# Mutating a nanobody against a DUF4864 protein

The starting design is a 124-residue nanobody that meets its target, a DUF4864 domain-containing protein from Nitrobacteraceae, mainly through two loops. CDR2 rests on a helical surface, while CDR3 pairs with a strand.

Target: MIPCWPRFRSIVTAAGLLLISAMRPASALDMPSPFVQEVLIKSILVSLNDAVAANNFTVFHAKISKPFRDQFPPDKLKTIFKDLVDKHAVFDAVVAKPIVLDEDAKVDDKGVLRLKGHFDTTPKQVKYQLGFIPSDGAWKLSGISIDIE

Starting design: QVQLQESGGGLVQAGDSLRLSCAASGRSFSRYTVGWFRQAPGKEREFVAGITANVGFTHYADFVKGRFTISRDNVKNTVYLQMNSLKPEDTAVYYCAAVRGASGDYGPEVFDYWGQGTQVTVSS

Predicted starting complex, target first:
Amino acid sequence: MIPCWPRFRSIVTAAGLLLISAMRPASALDMPSPFVQEVLIKSILVSLNDAVAANNFTVFHAKISKPFRDQFPPDKLKTIFKDLVDKHAVFDAVVAKPIVLDEDAKVDDKGVLRLKGHFDTTPKQVKYQLGFIPSDGAWKLSGISIDIE
Amino acid sequence: QVQLQESGGGLVQAGDSLRLSCAASGRSFSRYTVGWFRQAPGKEREFVAGITANVGFTHYADFVKGRFTISRDNVKNTVYLQMNSLKPEDTAVYYCAAVRGASGDYGPEVFDYWGQGTQVTVSS
């Protein structure tokens, strides 16, 4: 099935629409709903929890965006989160807690979806800041900052 | 809360070295990931180097190419940027910034606390 396409209207309009089409990224995604944001946040935190528990970041690394993967191989990720590994941090209880937003979701001026919040888990709160970019037709992690206190 | 103060900037010639310091007031600065950023006139602020909380992994922007070294002294609550082989293109205001916890993201929007900046000018 080829959908009847509004592009016929776009083709009739001026060269500006051609420029808009040429500049439109093929992988652009809509702002995810709060439900999808929750899935993105919790799934990545569980994946990080598993990597910490195993002291093995290969699976986590495979799930992140290509630019992030290329810049941060598994050994580099292991080093960044070494303190969590050494403390045997466990934070998968986030799956059972509601998100508390620290900021409204936004796309920054570099096209990165920014998600900032925390979970009132016990004995320690989990604070996160996550960046996502469109990659391979999905929102993929482009950066992560986490504080477990 | 943490308050940050940069120092060590100045006017130098190409090829010279400078060491920038970022001194923090407040407790537990060792628990903060720290980044150095720079901003040249008419340009956006850009990441230079970062060091994760505690003893910390270091990360550098590609343009550094081994010329700069970030380090931290948790006893003195200070992070350093040793800048060697300076070029005129390194001329900028240099800022330190901090966020609590571990970070694999050095975008400026990740950082909660910022210093006032120190000017580095490299003449040819």
């Amino acid at each position: 099935m080829i959908p009847c396409w509004p592009r016929f209207r776009s083709i009739v309009t001026a060269a500006g629409l051609l420029l808009i089409s040429a500049m439109r990224p093929a992988s652009a995604l809509d702002m995810p709903s709060p439900f999808v944001q929750e899935v993105l946040i919790k799934s990545i935190l569980v994946s990080l929890n598993d990597a910490v528990a195993a002291n093995n970041f290969t699976v986590f690394h495979a799930k992140i965006s290509k630019p992030f993967r290329d810049q941060f191989p598994p050994d580099k990720l292991k080093t960044i989160f070494k303190d969590l590994v050494d403390k045997h941090a466990v934070f998968d209880a986030v799956v059972a807690k509601p998100i508390v937003l620290d900021e409204d979701a936004k796309v920054d001026d570099k096209g990165v979806l920014r998600l900032k919040g925390h979970f009132d888990t016990t004995p320690k709160q989990v604070k996160y800041q996550l960046g996502f970019i469109p990659s391979d037709g999905a929102w993929k992690l482009s950066g992560i900052s986490i504080d477990i206190e | 809360q943490v308050q940050l103060q940069e120092s060590g900037g100045g006017l130098v010639q190409a090829g010279d070295s400078l060491r920038l310091s970022c001194a923090a007031s407040g407790r537990s600065f060792s628990r903060y990931t720290v980044g150095w950023f720079r901003q040249a006139p008419g340009k956006e602020r850009e990441f230079v180097a970062g060091i994760t909380a505690n003893v910390g992994f270091t990360h550098y922007a590609d343009f550094v190419k081994g010329r700069f070294t970030i380090s931290r002294d948790n006893v003195k609550n200070t992070v350093y940027l040793q800048m060697n082989s300076l070029k005129p293109e390194d001329t900028a205001v240099y800022y330190c910034a901090a966020v609590r916890g571990a970070s694999g993201d050095y975008g400026p929007e990740v950082f909660d606390y910022w210093g006032q900046g120190t000017q580095v000018t490299v003449s040819s």

Every structure and effect described here is computed rather than measured. Numbering is sequential along each chain, not by an antibody scheme.

In CDR3, Ala102 and Gly104 form backbone hydrogen bonds with target Ile146 and Ile144, respectively. Binder Asp105 and Glu109 form salt bridges with target Arg114, as binder Arg100 does with target Asp147. Each candidate is made from the baseline, the best design so far, and its mutations carry forward only if it improves on that design.

## F57S, S103Y and P108R

Which way do F57S, S103Y and P108R shift affinity?

Result: Downward; predicted affinity drops sharply. Binder Ser57 trades the phenyl ring's packing on target Lys76, Thr79 and Ile80 for a hydrogen bond to that lysine. Binder Tyr103 spreads along the strand, Arg108 finds no lasting partner, and the nanobody shifts. The mutations' separate effects are unresolved.

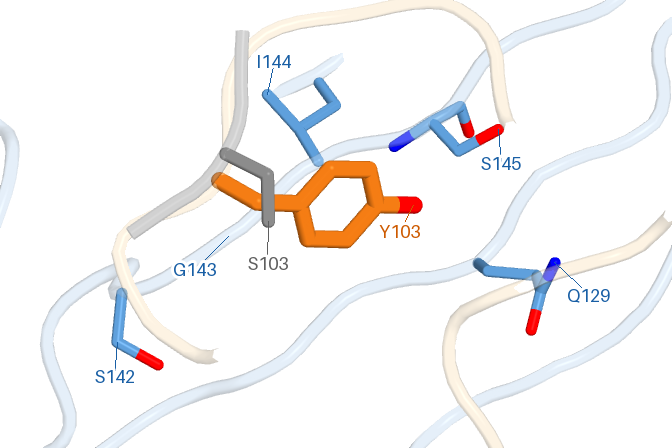
S103Y by target Gln129 and Ser142 to Ser145, with the old binder laid onto the new pose (old side chain gray, new orange, target blue). Dashes in these pictures mark polar contacts in a single prediction; some don't hold up in repeat predictions, and the text doesn't count them.

## A102V

Is there reason to fear that A102V harms binding?

Result: Yes, binding is predicted to worsen. Alanine touches target Phe81, whereas valine also reaches Phe68, Phe72 and Ile80 in the same hydrophobic patch. However, its backbone pairs with target Ile144 instead of Ile146. This slip in strand register may outweigh the added packing.

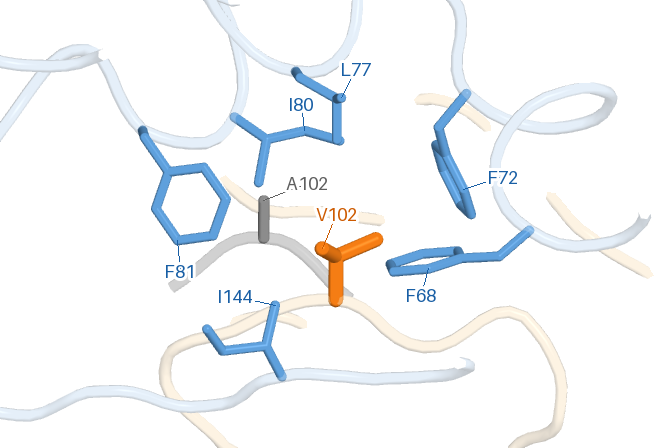
A102V among target Phe68, Phe72, Ile80 and Phe81, old binder overlaid on the new pose.

## F57D and D105E

Do F57D and D105E improve binding?

Result: No, modelled binding is weaker. Binder Asp57 keeps target Lys76 but loses Thr79 and Ile80. Binder Glu105 retains the bridge to target Arg114, exchanging packing on Gly143 and Ile144 for a hydrogen bond to Ser142. Lost packing at either site could be responsible.

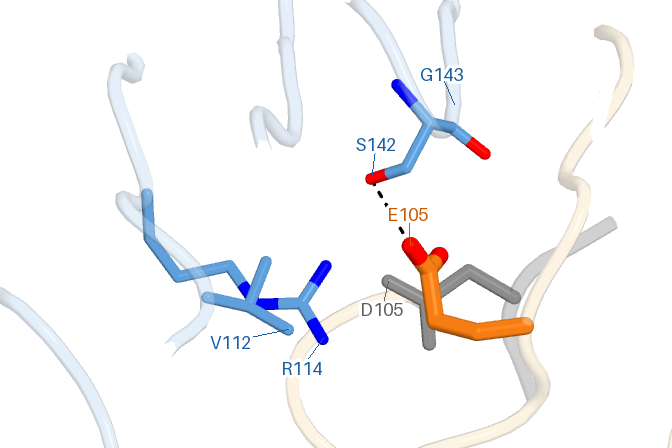
D105E near target Arg114 and Ser142, old binder overlaid on the new pose.

## S103Y, G104K and D105T

Where do S103Y, G104K and D105T take affinity?

Result: Far lower, by prediction. This CDR3 stretch normally lies along the strand and bridges to target Arg114. The candidate cannot be placed reliably, so its contacts are unknown, though added bulk and a lost negative charge are plausible causes.

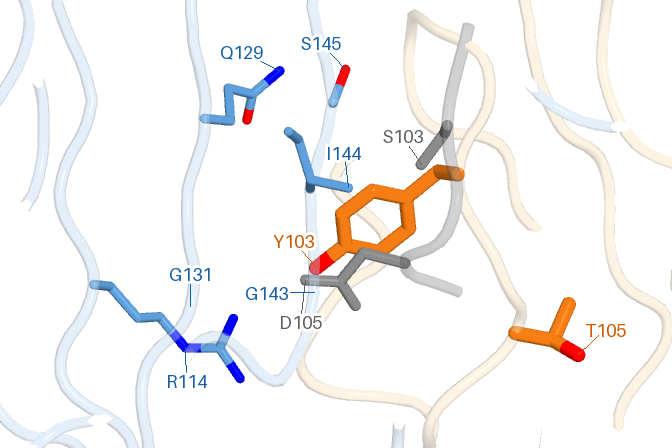
S103Y and D105T with target Arg114, Ile144 and Ser145.

## N54K, E109D and V110T

Could N54K, E109D and V110T damage binding?

Result: Yes, the predicted damage is severe. In the baseline, these positions bond to target Asp83, Arg114 and Gln129, respectively. No dependable arrangement emerges for the candidate, so contacts cannot show which mutation matters.

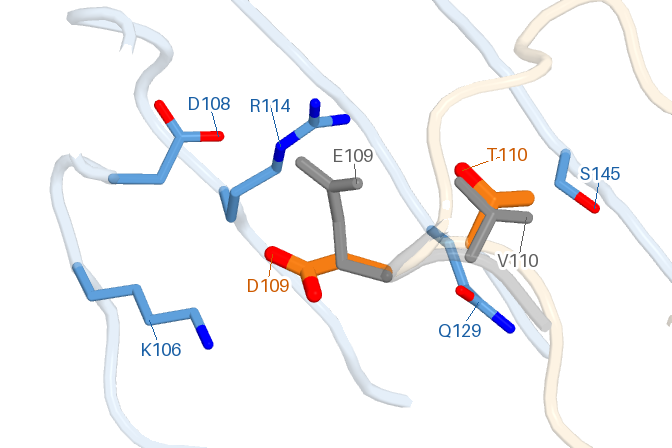
E109D and V110T with target Asp108, Arg114 and Gln129.

## A102E, G104Q and D105I

Does the nanobody bind better with A102E, G104Q and D105I?

Result: No, it is expected to bind worse. Binder Glu102 leaves the strand for a salt bridge with target Lys87, close to the like-charged Asp83. Binder Gln104 rests on target Ser145, while binder Ile105 takes over the backbone bond to target Ile144 and loses the Arg114 bridge. The register again appears to slip.

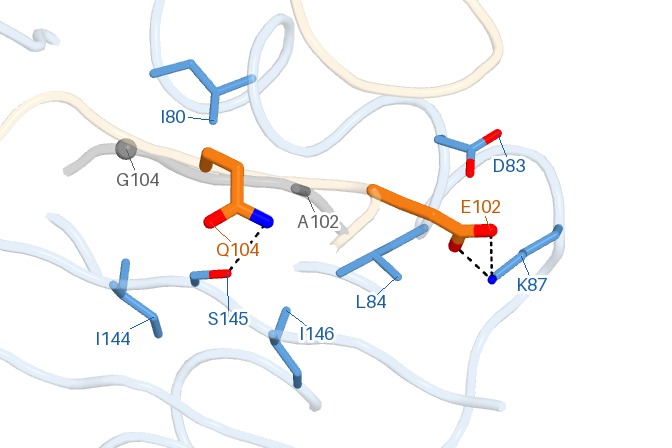
A102E and G104Q with target Asp83, Lys87 and Ser145.

## V99I, S103P and G104D

How does affinity respond to V99I, S103P and G104D?

Result: It is predicted to fall steeply. The complex is too uncertain to read contacts from. Binder Val99 only grazes the target to begin with, but Ser103 and Gly104 lie on the strand, where a rigid proline or a charge might disturb pairing.

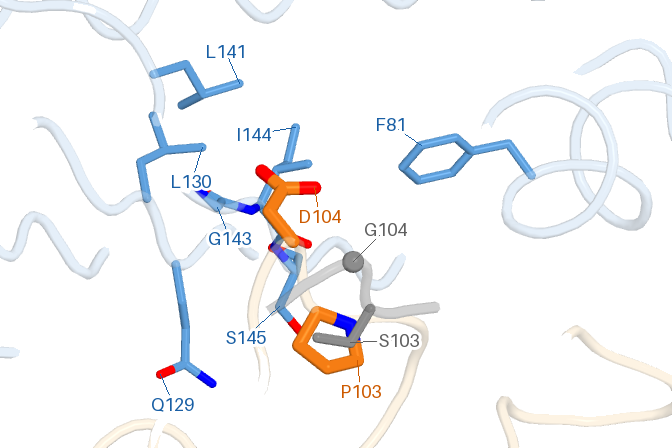
G104D and S103P near target Ile144 and Ser145, with the candidate laid onto the baseline's pose.

## V99I and G101Y

Do V99I and G101Y put binding at risk?

Result: Yes, computed binding is much weaker. Both CDR3 positions go from marginal contact to packing: Ile99 on target Ser145, and Tyr101 on target Phe81, Leu84 and Ile146. Yet the nanobody moves and its Ala102 loses the backbone bond to target Ile146, suggesting that strand pairing matters more.

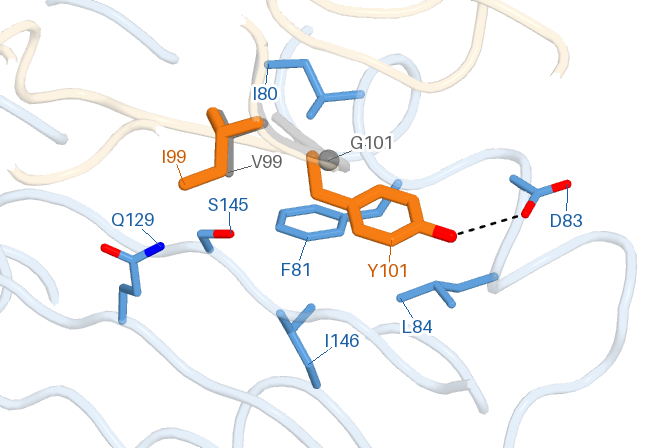
G101Y and V99I by target Phe81, Leu84 and Ser145, old binder overlaid on the new pose.

## S103Y

Does S103Y alone strengthen binding?

Result: No, predicted binding weakens. Serine touches target Ser145, while tyrosine also covers Gly143 and Ile144. The binder repositions, separating its Phe57 from target Ile80 and its Ala102 from target Phe81. The ring apparently fits only at the expense of other contacts.

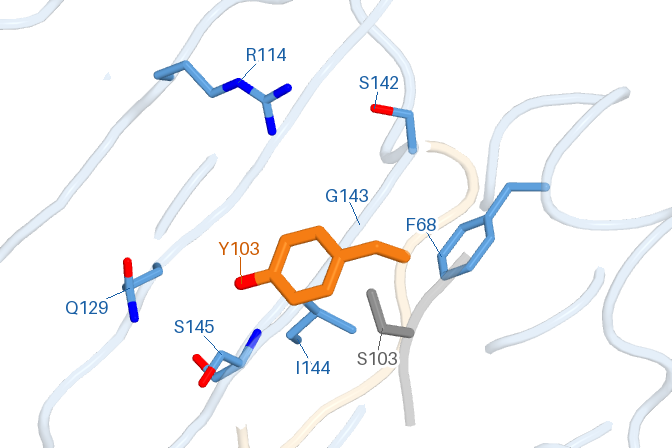
S103Y along target Gly143 to Ser145, old binder overlaid on the new pose.

## F57L and G104Y

In which direction do F57L and G104Y move affinity?

Result: Downward; modelled affinity drops. Binder Leu57 keeps only target Ile80. Binder Tyr104 reaches target Phe68, Phe72 and Ile80 but gives up glycine's backbone bond to Ile144. Either loss might outweigh the new packing.

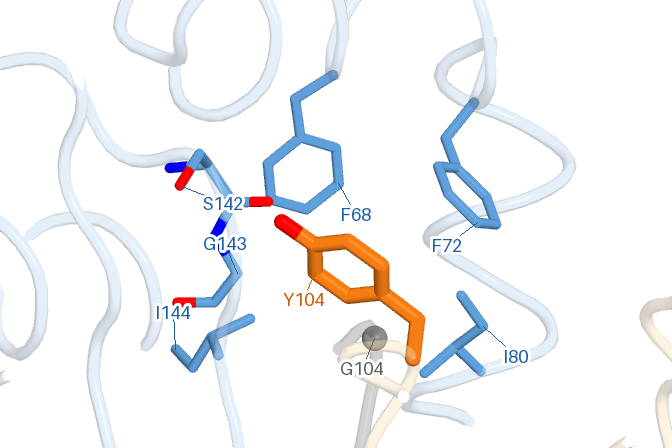
G104Y with target Phe68, Phe72, Ile80 and Ile144.

## S103A

Is S103A a threat to binding?

Result: Yes, the predicted loss is large. Binder residue 103 leaves target Ser145 for the hydrophobic patch and pairs with Ile144, while binder Ala102 loses its bond to target Ile146. Since smaller and larger replacements both shift the pose, serine may help keep the loop aligned.

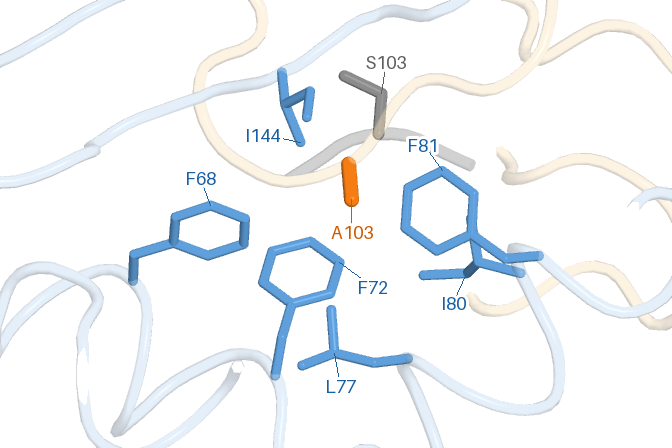
S103A among target Phe68, Phe72, Ile80 and Phe81, old binder overlaid on the new pose.

## G104A

Does G104A tighten binding?

Result: Yes, predicted binding improves greatly, and this candidate becomes the baseline. Alanine keeps glycine's backbone bond to target Ile144 and adds packing against Phe68 and Phe72. A methyl group seems just enough to reach the patch without pulling the loop out of register.

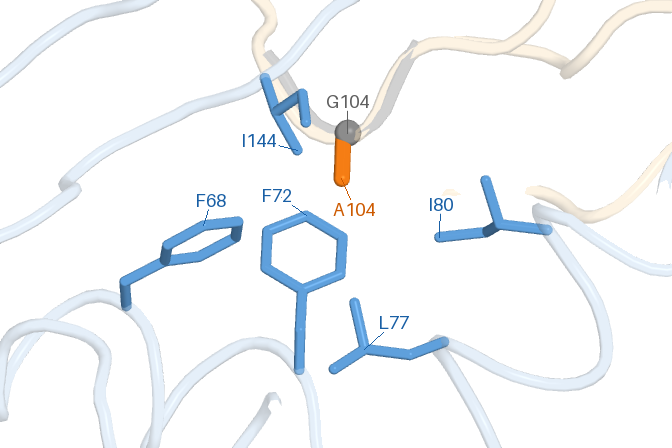
G104A with target Phe68, Phe72 and Ile144.

## N54K, Y106F and G107A

Which way does affinity go with N54K, Y106F and G107A?

Result: Upward; computed affinity rises, and all three join the baseline. Binder Lys54 replaces asparagine's hydrogen bond to target Asp83 with a salt bridge. Binder Phe106 still rests on target Phe72, and binder Ala107 now brushes target Arg114. Elsewhere, binder Asp112 gains a bridge to target Lys116. Charge pairing may help, but no mutation is isolated, and N54K also appears in an earlier, much poorer candidate.

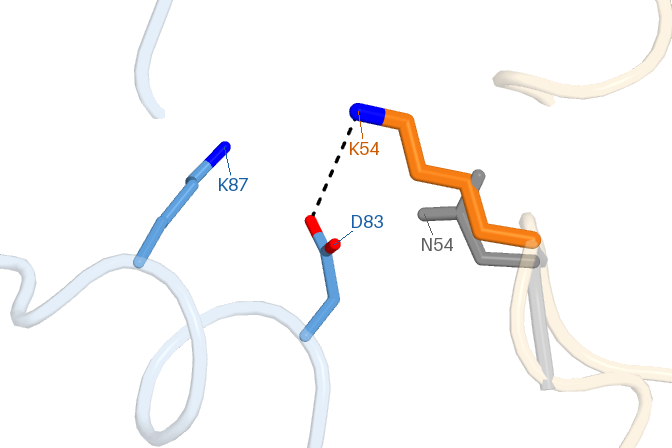
N54K near target Asp83 and Lys87.

## K54R and V55T

Might K54R and V55T spoil binding?

Result: No, predicted binding is about the same, so the baseline stands. Binder Arg54 keeps the bridge to target Asp83 but nears the like-charged Lys87. Binder Thr55 stays against target Lys82 and adds a hydrogen bond to the Thr79 backbone. These effects may be small or may cancel.

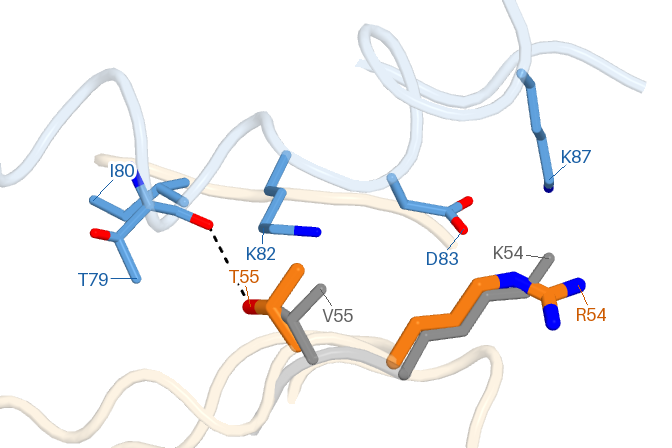
V55T and K54R with target Thr79, Lys82, Asp83 and Lys87.

## F29L

Is binding better with F29L?

Result: No, it is expected to stay about level. Neither side chain at this CDR1 position makes lasting contact with the target, which probably explains the indifference.

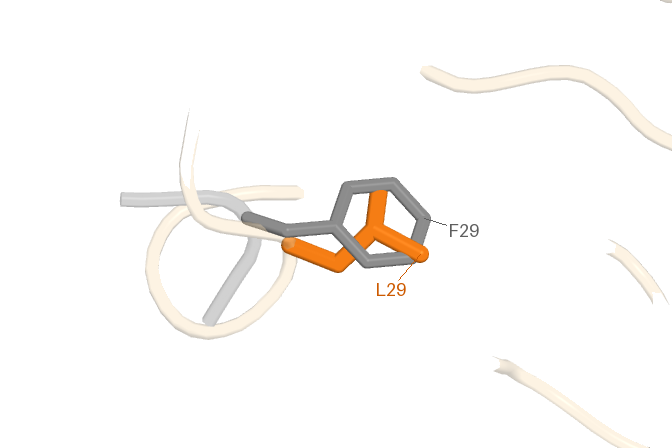
F29L, with no target residue close enough to draw.

## V55T and A107G

How do V55T and A107G shift affinity?

Result: In neither direction; modelled affinity is essentially unchanged. Binder Thr55 again bonds to the backbone of target Thr79, and restoring glycine removes a faint contact with target Arg114. Neither contact seems decisive.

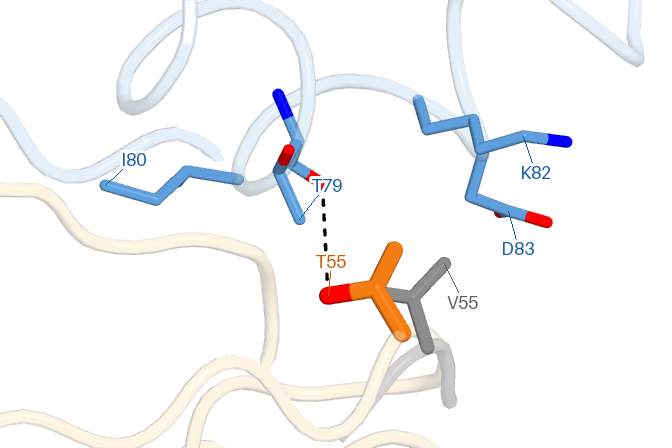
V55T by target Thr79, Ile80, Lys82 and Asp83.

## F57W, G101I and E109Y

Are F57W, G101I and E109Y cause for concern?

Result: Yes, binding is predicted to be far weaker. Binder Trp57 loses target Ile80, and binder Tyr109 touches target Arg114 but cannot form glutamate's salt bridge. Binder Ile101 settles against target Asp147, while its neighbour Ala102 loses a hydrogen bond to target Ser145. Any of these losses could contribute.

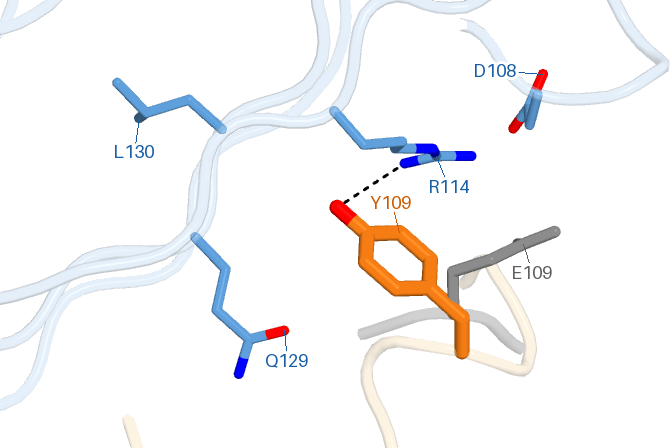
E109Y with target Asp108, Arg114 and Gln129.

## R31S and T52V

Do R31S and T52V enhance binding?

Result: Yes, computed binding improves, and both are kept. Binder Arg31 only skims target Glu149, and serine has no regular partner. Binder Val52 sits on target Ile80 as threonine does, and binder Val55 now joins it there. A more hydrophobic cover for that isoleucine may help, though the two mutations are not separated.

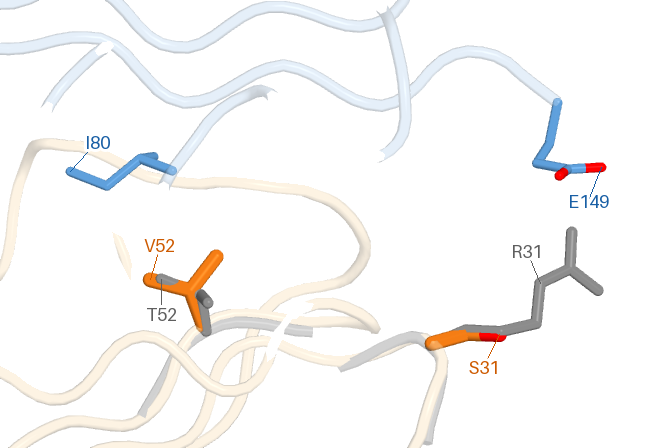
T52V and R31S with target Ile80 and Glu149.

## The design with R31S, T52V, N54K, G104A, Y106F and G107A

The best design overall carries these six mutations and is predicted to bind far better than the start, with a confidently modelled interface.

Final design: QVQLQESGGGLVQAGDSLRLSCAASGRSFSSYTVGWFRQAPGKEREFVAGIVAKVGFTHYADFVKGRFTISRDNVKNTVYLQMNSLKPEDTAVYYCAAVRGASADFAPEVFDYWGQGTQVTVSS

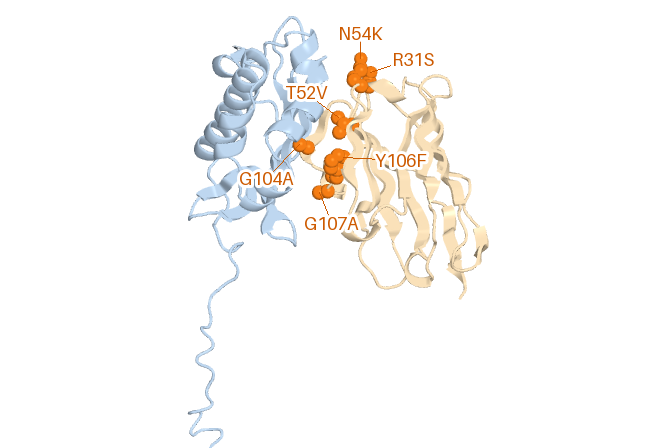
The whole final complex, target pale blue and binder pale orange, with side chains that differ from the start as orange spheres.

The predictions favor a CDR3 held in register on target Ile144 to Ile146 by small binder residues: Ala102, Ser103 and Ala104, whose methyl group reaches the hydrophobic patch around target Phe68. Complementary charges flank this stretch. Binder Asp105 and Glu109 pair with target Arg114, binder Arg100 with target Asp147, and binder Asp112 with target Lys116 and Lys127.

In CDR2, they favor hydrophobic Phe57 and Val52 over target Ile80, and Lys54 beside target Asp83, although this evidence comes from combined mutations and the final model shows that lysine packing without its salt bridge. They argue against bulky side chains at binder positions 101 to 104, against replacing binder Ser103, and, less directly, against removing the acids that face target Arg114. Extra packing appears to pay only when the strand pairing survives.